# Tuning an antibody Fv against a Flavobacteriales Sel1 repeat protein

The target is a Sel1 repeat-containing protein from Flavobacteriales, possibly just one domain of it: MINKNYWLLFLVLFCSCKNNKKNIKTNNDTVKAQSQSNILDSAKTITNSPSTSDYKLLSKKALNGNEDAYDELFYIFMDSNKMERTDSLMIYAKVMAEKFNYKKAYLDYFKALCEKYDIEANYPYYNIVDISKMPEDSKKAATKWLNKMLEKKIITKEQFDSIKK

The starting antibody Fv: VH: QVQLKQSGPGLVQPSQSLSITCTVSGFSLTEYGVHWVRQSPGKGLEWLGVISSDGSTKYNTPFTSRLSINKDNSKSQVFFKMNSLQSNDTAIYYCARSLASGISYLDYWGQGTLVTVSA VL: DILLTQSPVILSVSPGERVSFSCRASQSAKNKLHWYQQRTNGSPRLLIKYTKKLEDGIPSRFSGSGSGTDFTLSINSVESEDIADYYCQQGSGSSLTFGAGTKLELK

Predicted complex (target, then binder):
């Protein structure tokens, strides 16, 4: 699945048949006077961001169960926008949790799901979590996930019961 | 079994160049990055630069004008070259492995190469 | 970019004691703070990654904690093989930086 942090790359692919100003301007959509210095500064400051090839390699390794690659992606997503911290992370966390039994990924998935719906979740304080505010379909999915976490002893019965549903 | 083996110790005269080969085994240079770090009494552990899995390089700012890192993926070798050595470049030089995620932690280290720059 | 300050310079403890190593960052390293052990004449050895994740093969007596700017490495019962220098390293800034190290010695 295409990562939303690469939205500009995805848009370039969709617009490639136009052979338009996006191909010519590469870095800058619509910002008129914010100018060459911002573009140059942006190019200089991307020293700690993963390259596209590094990102692809981490993604492949995480989807095949590599916990260290997943953890690196986790920290990359946490430094990004809400879509990355929630929807993007949840894709990898679900695989790592369900296919590879990575305990951390179960917790990461639930915390990301809470953030998606603006619900505070700050481990280990389970009693502050209130999923009753989720839409019904999402609340059912969250409850199912919590039951998996209880079954796998990732959370205790006390912790599970303290979450307002 | 992951290993990084470095070419042996060197005595270098002032203003000359240093070359170290890091030969790796148990992993592919196309899937991991290799960093260079030196250790000296005056400055401790000092990061010098990295060659990423895709062959791109990044150097620590003080070294950009005199450091070159290259590799040969088919020979599993990484080549470190630093020019214009002075006495304060006396250190143990290490190669070390990272995941291909830019700058991160270093999970396996070479044995180190002691480099002495004569006075 | 990110300066790491380790304290103390030397820790002297008896076998079996709990010991803690401090690493303070000049600005947030978030969770990208890692710990290494270096025995005399040895290369650095990764102990802990991402603040608290123990590297495979490292004894469980080692642990890490902290976040942001304040980080701690702990050994809950020091053994003689733990005599070494210990370094923190950050991977959050534009370059890797290391602390100056803390020497662990036994009384």
């Amino acid at each position: 699945m295409i990562n939303k942090n690469y939205w500009l790359l995805f848009l370039v692919l969709f617009c490639s048949c136009k052979n338009n100003k996006k191909n010519i301007k590469t870095n800058n959509d619509t910002v008129k006077a914010q100018s060459q210095s911002n573009i140059l500064d942006s190019a200089k400051t991307i020293t700690n961001s993963p390259s596209t090839s590094d990102y692809k390699l981490l993604s492949k390794k995480a989807l095949n169960g590599n916990e260290d690659a997943y953890d690196e992606l986790f920290y990359i997503f946490m430094d990004s926008n809400k879509m990355e911290r929630t929807d993007s992370l949840m894709i990898y966390a679900k695989v790592m949790a369900e296919k590879f039994n990575y305990k951390k990924a179960y917790l990461d998935y639930f915390k990301a799901l809470c953030e998606k719906y603006d619900i505070e979740a700050n481990y280990p304080y389970y009693n502050i979590v209130d999923i009753s505010k989720m839409p019904e379909d999402s609340k059912k999915a969250a409850t199912k996930w919590l039951n998996k976490m209880l079954e796998k002893k990732i959370i205790t019965k006390e912790q599970f019961d303290s979450i307002k549903k | 079994q992951v290993q990084l083996k470095q070419s042996g110790p060197g005595l270098v005269q002032p203003s000359q160049s240093l070359s170290i080969t890091c030969t790796v085994s148990g992993f592919s240079l196309t899937e991991y990055g290799v960093h260079w770090v030196r250790q000296s009494p005056g400055k401790g552990l000092e990061w010098l630069g990295v060659i990423s899995s895709d062959g791109s390089t990044k150097y620590n700012t003080p070294f950009t004008s005199r450091l070159s890192i290259n590799k040969d993926n088919s020979k599993s070798q990484v080549f470190f070259k630093m020019n214009s050595l002075q006495s304060n470049d006396t250190a143990i030089y290490y190669c070390a492995r990272s995941l291909a995620s830019g700058i991160s932690y270093l999970d396996y280290w070479g044995q180190g190469t002691l480099v002495t720059v004569s006075a | 970019d990110i300066l790491l300050t380790q304290s103390p310079v030397i820790l002297s403890v008896s076998p079996g004691e709990r010991v803690s190593f401090s690493c303070r960052a000049s600005q947030s390293a978030k969770n990208k703070l890692h710990w290494y052990q270096q025995r005399t004449n040895g290369s650095p050895r990764l102990l802990i990654k991402y603040t608290k994740k123990l590297e495979d093969g490292i004894p469980s007596r080692f642990s890490g904690s902290g976040s942001g700017t304040d980080f701690t490495l702990s050994i809950n019962s020091v053994e003689s093989e733990d005599i070494a220098d210990y370094y923190c390293q950050q991977g959050s800034g534009s370059s890797l930086t290391f602390g100056a190290g803390t020497k662990l010695e036994l009384k």

The site is a helical surface with adjoining loops. It mixes acidic target residues (Asp54, Asp68, Asp71, Glu72, Asp79) with greasy ones (Leu57, Leu58, Tyr75, Ile76) and Lys61. Numbering is sequential along each chain, not a standard antibody scheme.

All structures and binding changes here come from computation, not lab measurement. Each candidate adds substitutions to the best design so far, called the reference, and is compared with it.

## Candidate 1

Heavy-chain Lys58→Tyr (CDR-H2) and Ala100→Leu (CDR-H3) are predicted to be harmless but no real help, so the starting design remains the reference. Lys58 lies against target Thr47 and hydrogen-bonds to its backbone, whereas tyrosine rests on target Thr45. Leu100 keeps alanine's contact with target Asp54 and also reaches Leu58. The pose shifts, and the extra packing may simply offset the lost bond.

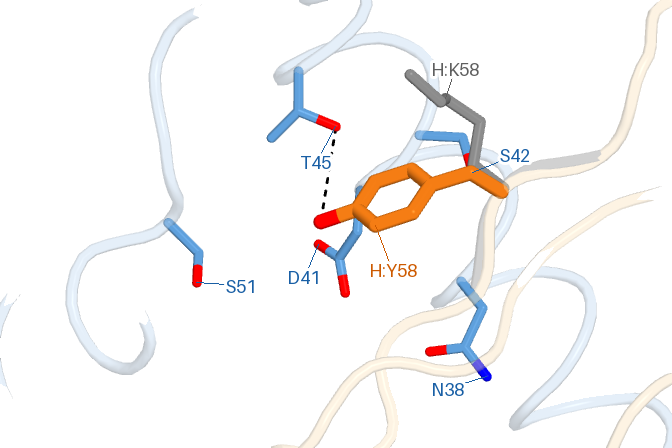
Heavy-chain Lys58→Tyr near target Thr45, with the old binder laid onto the new pose (old side chain gray, new one orange, target residues blue). These views use one predicted model apiece and draw its polar contacts as dashes; the text follows the consensus of the predictions, so the two can differ.

## Candidate 2

With light-chain Lys32→Tyr (CDR-L1) and Lys53→Met (CDR-L2), the Fv is more likely to bind, by the model, and becomes the reference. Tyr32 keeps lysine's packing on target Tyr75 and adds hydrogen bonds to that residue's backbone and to Asp79. Met53 gives up salt bridges to target Glu67, Asp68 and Asp71 and a hydrogen bond to Tyr102, settling against Asp71 and Tyr75 instead.

As the pose shifts, heavy-chain Glu31 gains a salt bridge to target Lys61, while light-chain Lys30 loses its bridge to Asp79. Exposed charge pairs compete with water, which may explain why close packing can replace them.

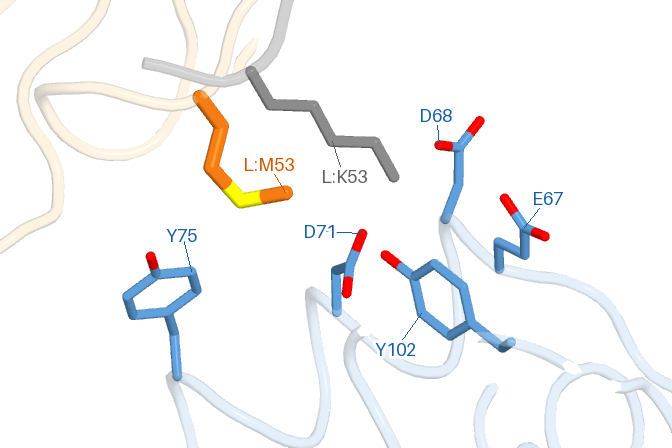
Light-chain Lys53→Met with target Glu67, Asp68, Asp71 and Tyr75.

## Candidate 3

Heavy-chain Asp54→Arg (CDR-H2) plus light-chain Tyr50→Phe (CDR-L2) is expected to hurt badly. In the reference, heavy-chain Asp54 hydrogen-bonds to target Ser53, and Tyr50 sits against target Glu72 and Tyr75. Arginine reverses the charge and phenylalanine lacks the hydroxyl. The model cannot place this candidate reliably, so either could be responsible.

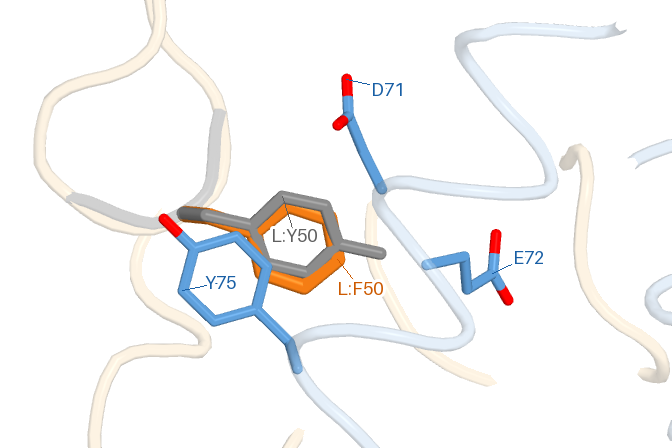
Light-chain Tyr50→Phe laid onto the reference pose, near target Glu72 and Tyr75.

## Candidate 4

For heavy-chain Glu31→Asn (CDR-H1) and Tyr105→Ser (CDR-H3), the predicted effect is strongly negative. Asparagine cannot reproduce Glu31's salt bridge to target Lys61. Tyr105 only grazes target Asp68 and Glu72, though its ring could support its own loop. No dependable pose emerges to test either idea.

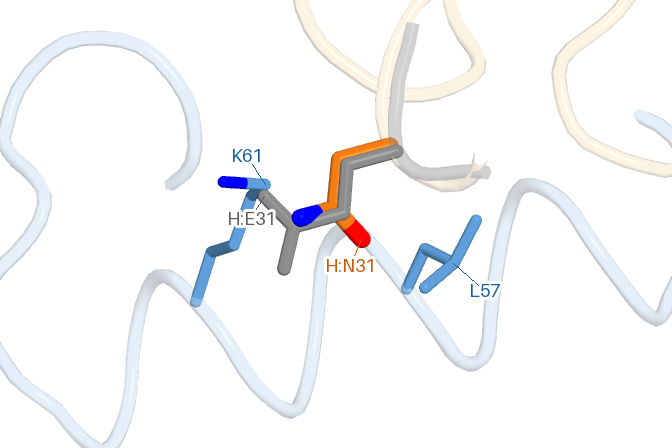
Heavy-chain Glu31→Asn laid onto the reference pose, near target Leu57 and Lys61.

## Candidate 5

Heavy-chain Ser53→Ile (CDR-H2) and light-chain Tyr50→Asp make the Fv far less likely to bind, by the model. Ser53 has only a faint contact with target Leu57. Asp50 would take a ring away from target Tyr75 and put negative charge beside Asp71 and Glu72. Repulsion is plausible, but the candidate's placement is too uncertain to show it.

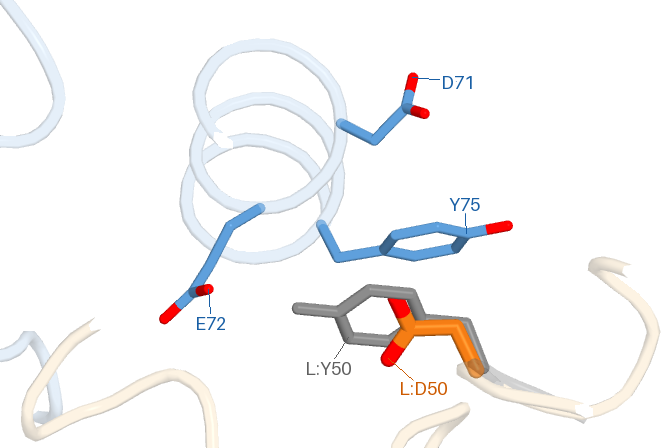
Light-chain Tyr50→Asp laid onto the reference pose, beside target Asp71, Glu72 and Tyr75.

## Candidate 6

Heavy-chain Asp54→His and Ser101→Lys (CDR-H3) are predicted to be very harmful, leaving no trustworthy pose. The original residues hydrogen-bond to neighbors on one helix, heavy-chain Asp54 to target Ser53 and Ser101 to target Asp54. Lysine might seem a natural partner for that acid, but both replacements are bulkier and may not fit.

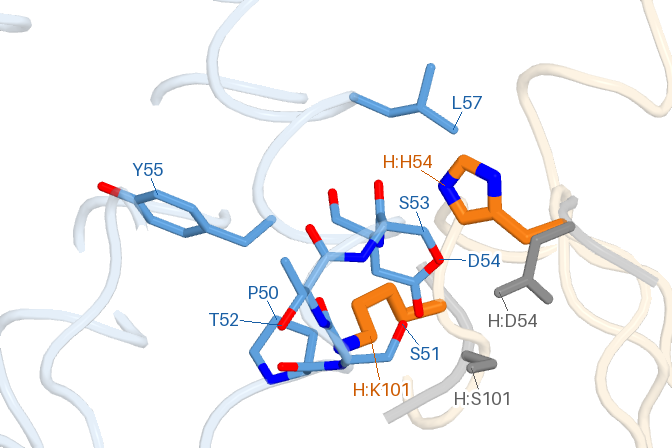
Heavy-chain Ser101→Lys and Asp54→His laid onto the reference pose, near target Ser53 and Asp54.

## Candidate 7

Heavy-chain Ala100→Val and Ile103→Ser, both in CDR-H3, are expected to help, and this candidate becomes the reference. In a different pose, Val100 adds target Leu57 to alanine's contacts with Asp54 and Leu58. Ser103 trades isoleucine's packing on target Glu72 and Ile76 for a hydrogen bond to Glu72. Both look well matched, a greasy branch against leucines and a hydroxyl against a carboxylate, though their contributions cannot be separated.

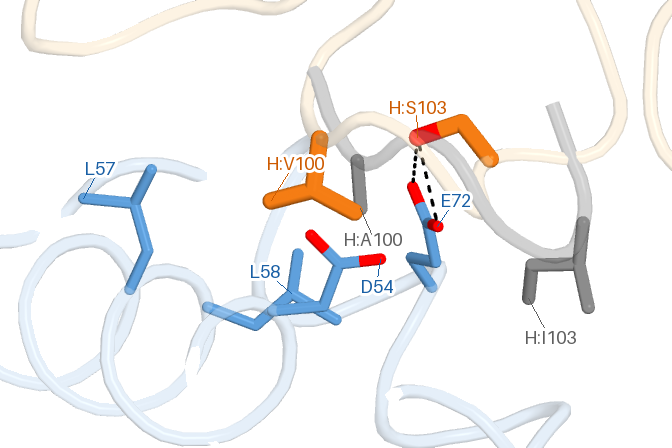
Heavy-chain Ala100→Val and Ile103→Ser with target Asp54, Leu57, Leu58 and Glu72, the old binder laid onto the new pose.

## Candidate 8

Light-chain Tyr50→Trp and Ser94→Trp (CDR-L3) have a neutral predicted effect and are not kept. The pose changes, but Trp50 preserves tyrosine's packing on target Tyr75 and adds Glu72. Ser94 has no consistent partner, and tryptophan there merely brushes target Ile46. Position 50 seems to accept another aromatic that can donate a hydrogen bond.

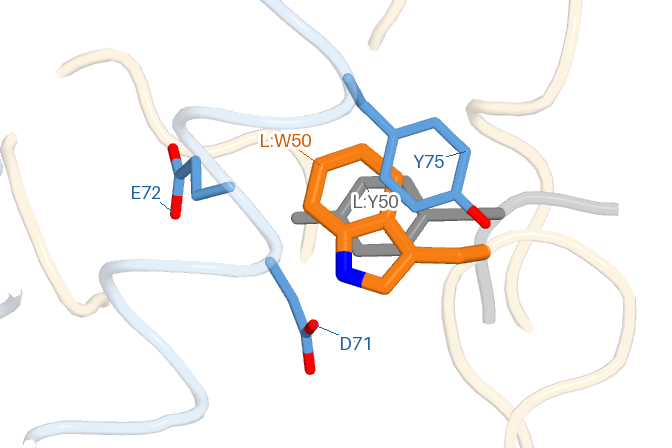
Light-chain Tyr50→Trp with target Asp71, Glu72 and Tyr75.

## Candidate 9

The predicted effect of heavy-chain Asp54→Leu and Ser101→Asn is sharply negative, and the model finds no convincing arrangement. Leucine's side chain cannot hydrogen-bond to target Ser53 as aspartate's does. Asparagine could in principle bond to target Asp54, but needs more room than serine. Either might disrupt this corner.

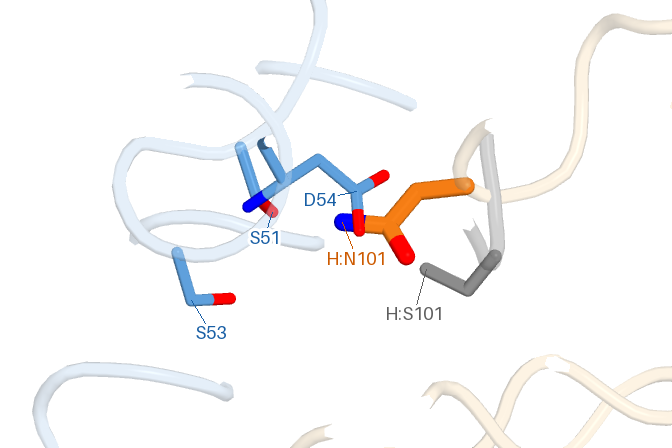
Heavy-chain Ser101→Asn laid onto the reference pose, near target Ser51, Ser53 and Asp54.

## Candidate 10

Heavy-chain Val100→Ala and light-chain Tyr32→Lys restore two starting residues and are expected to hurt a great deal. In the altered pose, Ala100 retains target Leu57 but loses Asp54 and Leu58. Lys32 forms a salt bridge to target Asp79, yet loses tyrosine's packing and backbone bond at Tyr75. The charge pair apparently cannot cover the combined losses.

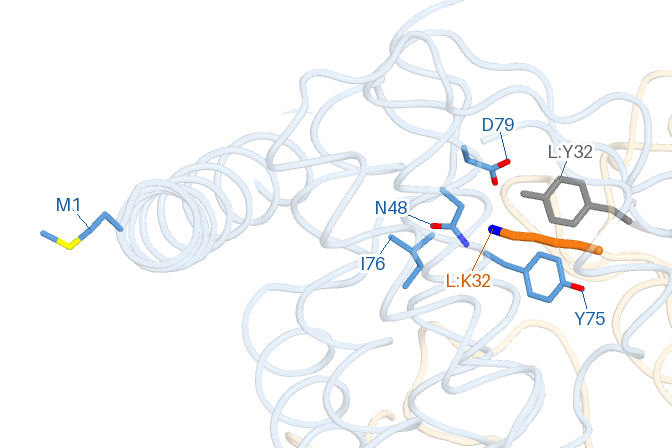
Light-chain Tyr32→Lys with target Tyr75, Ile76 and Asp79.

## Candidate 11

With heavy-chain Leu99→Phe (CDR-H3) and light-chain Tyr50→Arg, binding is much less likely, by the model. Leu99 nestles among target Leu58, Asp68, Ala69 and Glu72, with a backbone hydrogen bond to Lys61. Phenylalanine loses that bond and the Glu72 contact, and leans on Lys61 instead. Arg50 stays against target Tyr75 and gains a salt bridge to Glu72. The pose changes, so poorer shape fit may outweigh the added attraction.

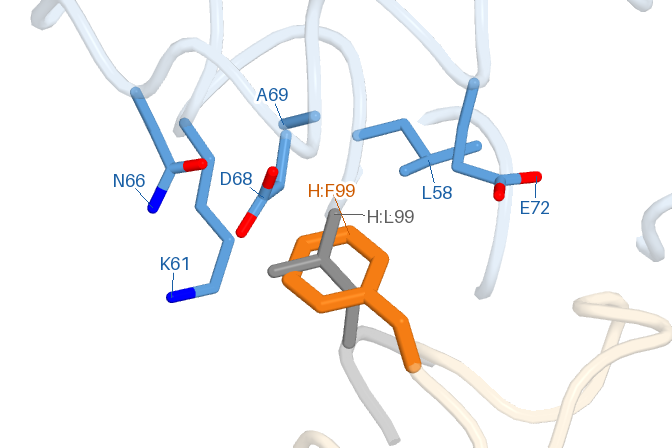
Heavy-chain Leu99→Phe among target Leu58, Lys61, Asp68, Ala69 and Glu72.

## Candidate 12

Heavy-chain Glu31→Thr and Val100→Arg are predicted to be highly harmful, with no reliable pose. Glu31 now bonds to target Lys61 through its backbone, which threonine could also do, although without the complementary charge. Arginine would force a long, charged side chain into valine's place against target Leu57 and Leu58, a likely but unproven mismatch.

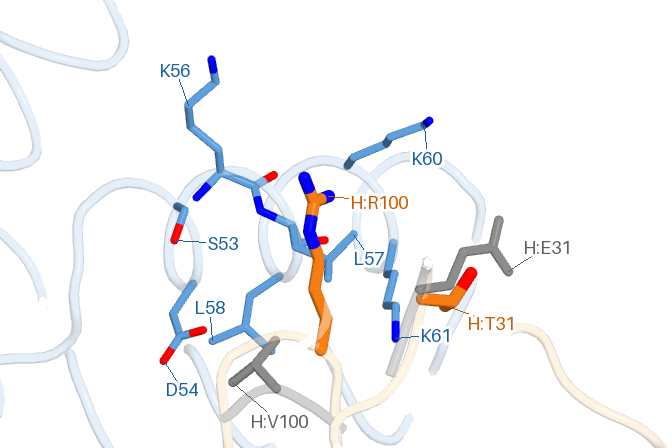
Heavy-chain Val100→Arg and Glu31→Thr laid onto the reference pose, near target Asp54, Leu57, Leu58 and Lys61.

## Candidate 13

Light-chain Tyr50→Met and Ser94→Thr have a large negative predicted effect. The pose differs, yet Met50 still lies against target Tyr75, and neither residue at 94 has a lasting target contact. The contacts do not explain the drop. One guess is that flexible methionine holds the interface less firmly than a ring.

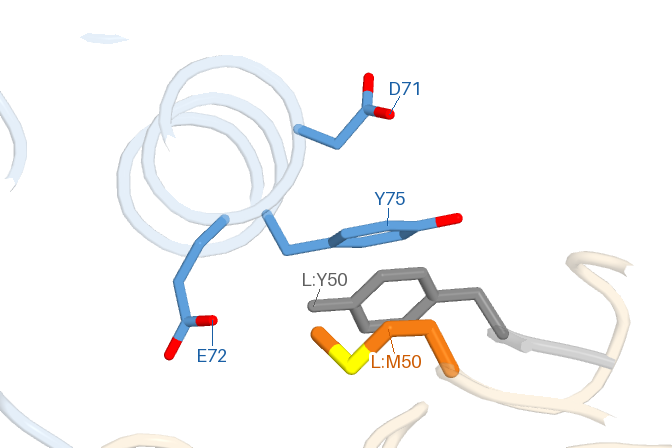
Light-chain Tyr50→Met with target Asp71, Glu72 and Tyr75.

## Candidate 14

Heavy-chain Ser52→Pro (CDR-H2) with light-chain Tyr32→Asp is expected to hurt severely, and the model cannot settle on a complex. Ser52 only skims target Asp54, but proline could distort its loop. Asp32 would remove the ring from target Tyr75 and confront Asp79 with a like charge.

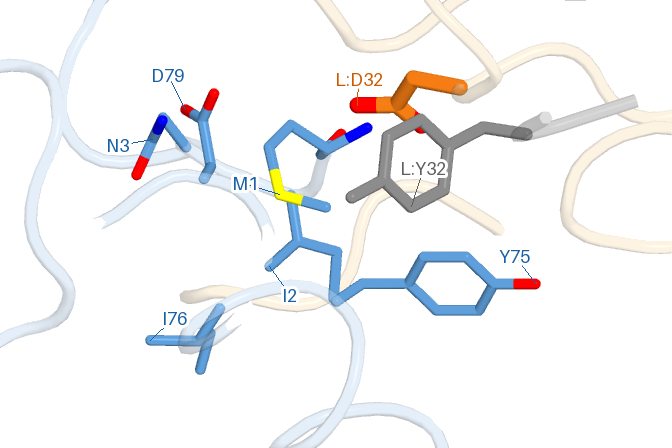
Light-chain Tyr32→Asp laid onto the reference pose, near target Tyr75, Ile76 and Asp79.

## Candidate 15

Heavy-chain Tyr32→Phe (CDR-H1) and Ser104→Ile (CDR-H3) leave the Fv far less likely to bind, by the model. Phenylalanine keeps a glancing contact with target Lys61 and loses one with Asn66. Ile104 reaches target Asn48, where serine has no regular partner. These small differences hardly account for the result, though the changed pose may reflect disturbed loops.

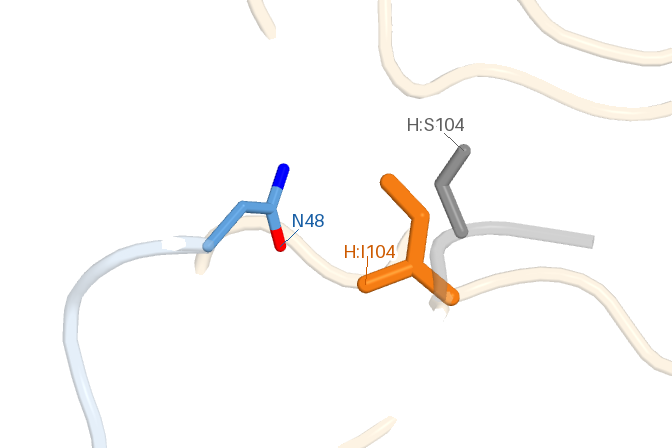
Heavy-chain Ser104→Ile beside target Asn48.

## Candidate 16

For heavy-chain Ser101→Ala and light-chain Tyr32→Trp, the predicted effect is positive, making this the reference. Ala101 gives up serine's hydrogen bonds to target Asp54 and hardly meets it, so those bonds appear dispensable. In the new pose, Trp32 loses the bond to target Tyr75's backbone but still hydrogen-bonds to Asp79, and spreads across Asn48, Glu72, Tyr75 and Ile76. The broader ring plausibly drives the gain, although it is not tested alone.

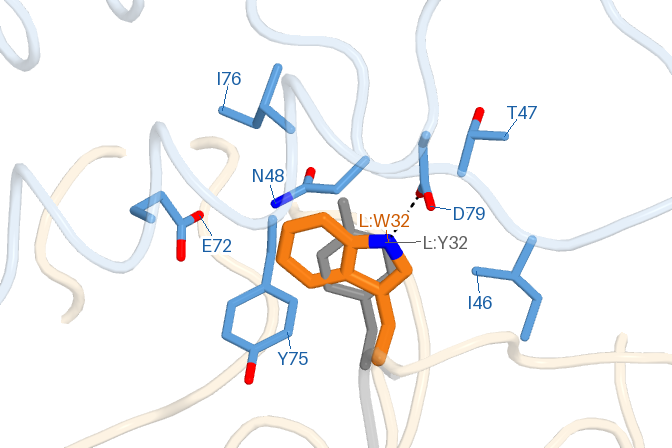
Light-chain Tyr32→Trp with target Asn48, Glu72, Tyr75, Ile76 and Asp79.

## Candidate 17

Heavy-chain Asp54→Glu and light-chain Ser28→Leu (CDR-L1) are predicted to be harmless, with no clear gain, and are not kept. Glutamate preserves the hydrogen bond to target Ser53. Where Ser28 only grazes target Ile46, Leu28 rests on Thr45 and makes backbone-to-backbone bonds with Lys44 and Ile46. Meanwhile, at target Glu72, light-chain Trp32 loses its packing and Tyr50 swaps a backbone bond for packing, so gains and losses may cancel.

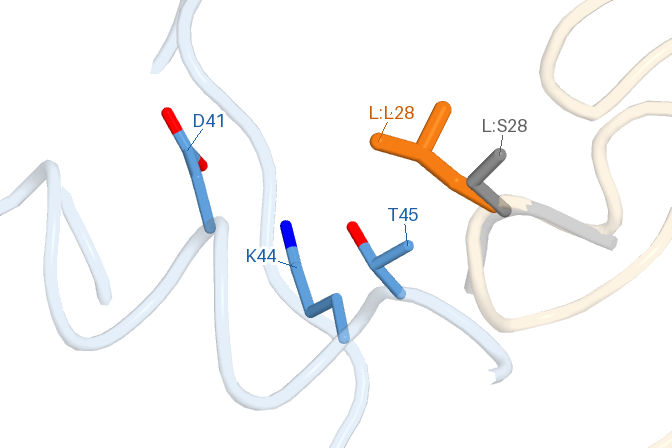
Light-chain Ser28→Leu near target Lys44 and Thr45, with the old binder laid onto the new pose.

## What this target wants from a binder

The best design is candidate 16: VH: QVQLKQSGPGLVQPSQSLSITCTVSGFSLTEYGVHWVRQSPGKGLEWLGVISSDGSTKYNTPFTSRLSINKDNSKSQVFFKMNSLQSNDTAIYYCARSLVAGSSYLDYWGQGTLVTVSA VL: DILLTQSPVILSVSPGERVSFSCRASQSAKNWLHWYQQRTNGSPRLLIKYTKMLEDGIPSRFSGSGSGTDFTLSINSVESEDIADYYCQQGSGSSLTFGAGTKLELK

It carries heavy-chain Ala100→Val, Ser101→Ala and Ile103→Ser, plus light-chain Lys32→Trp and Lys53→Met. Its interface is confidently modelled, and it is predicted to be far more likely to bind than the start.

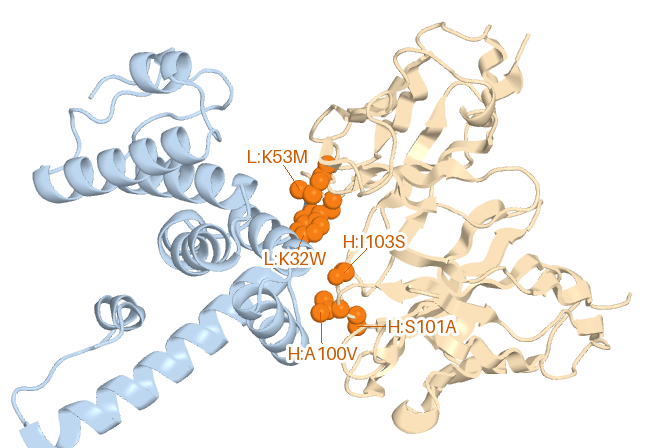
The final complex, with the target pale blue, the binder pale orange and side chains that differ from the start as orange spheres.

On the light chain, the predictions favor aromatics that can donate hydrogen bonds around target Tyr75: Trp32 reaching Asp79, and Tyr50 bonding to Glu72, with tryptophan tolerated at 50. Met53 packs on target Asp71 and Lys104, while framework Lys49 keeps its salt bridge to Asp68.

On the heavy chain, they favor aliphatic Leu99 and Val100 against the target's Leu57–Leu58 patch, a small residue at 101, and Ser103 bonding to target Glu72. The backbones of Glu31 and Leu99 hold target Lys61, and that of Gly102 holds Asn48 and Asp54. Heavy-chain position 54 appears to want an acid facing target Ser53.

The predictions argue against non-aromatic residues at light-chain 32 and 50, larger side chains at heavy-chain 101, and adding lysine or arginine merely because the site is acidic. Since substitutions come in pairs, these preferences are inferences from the overall pattern.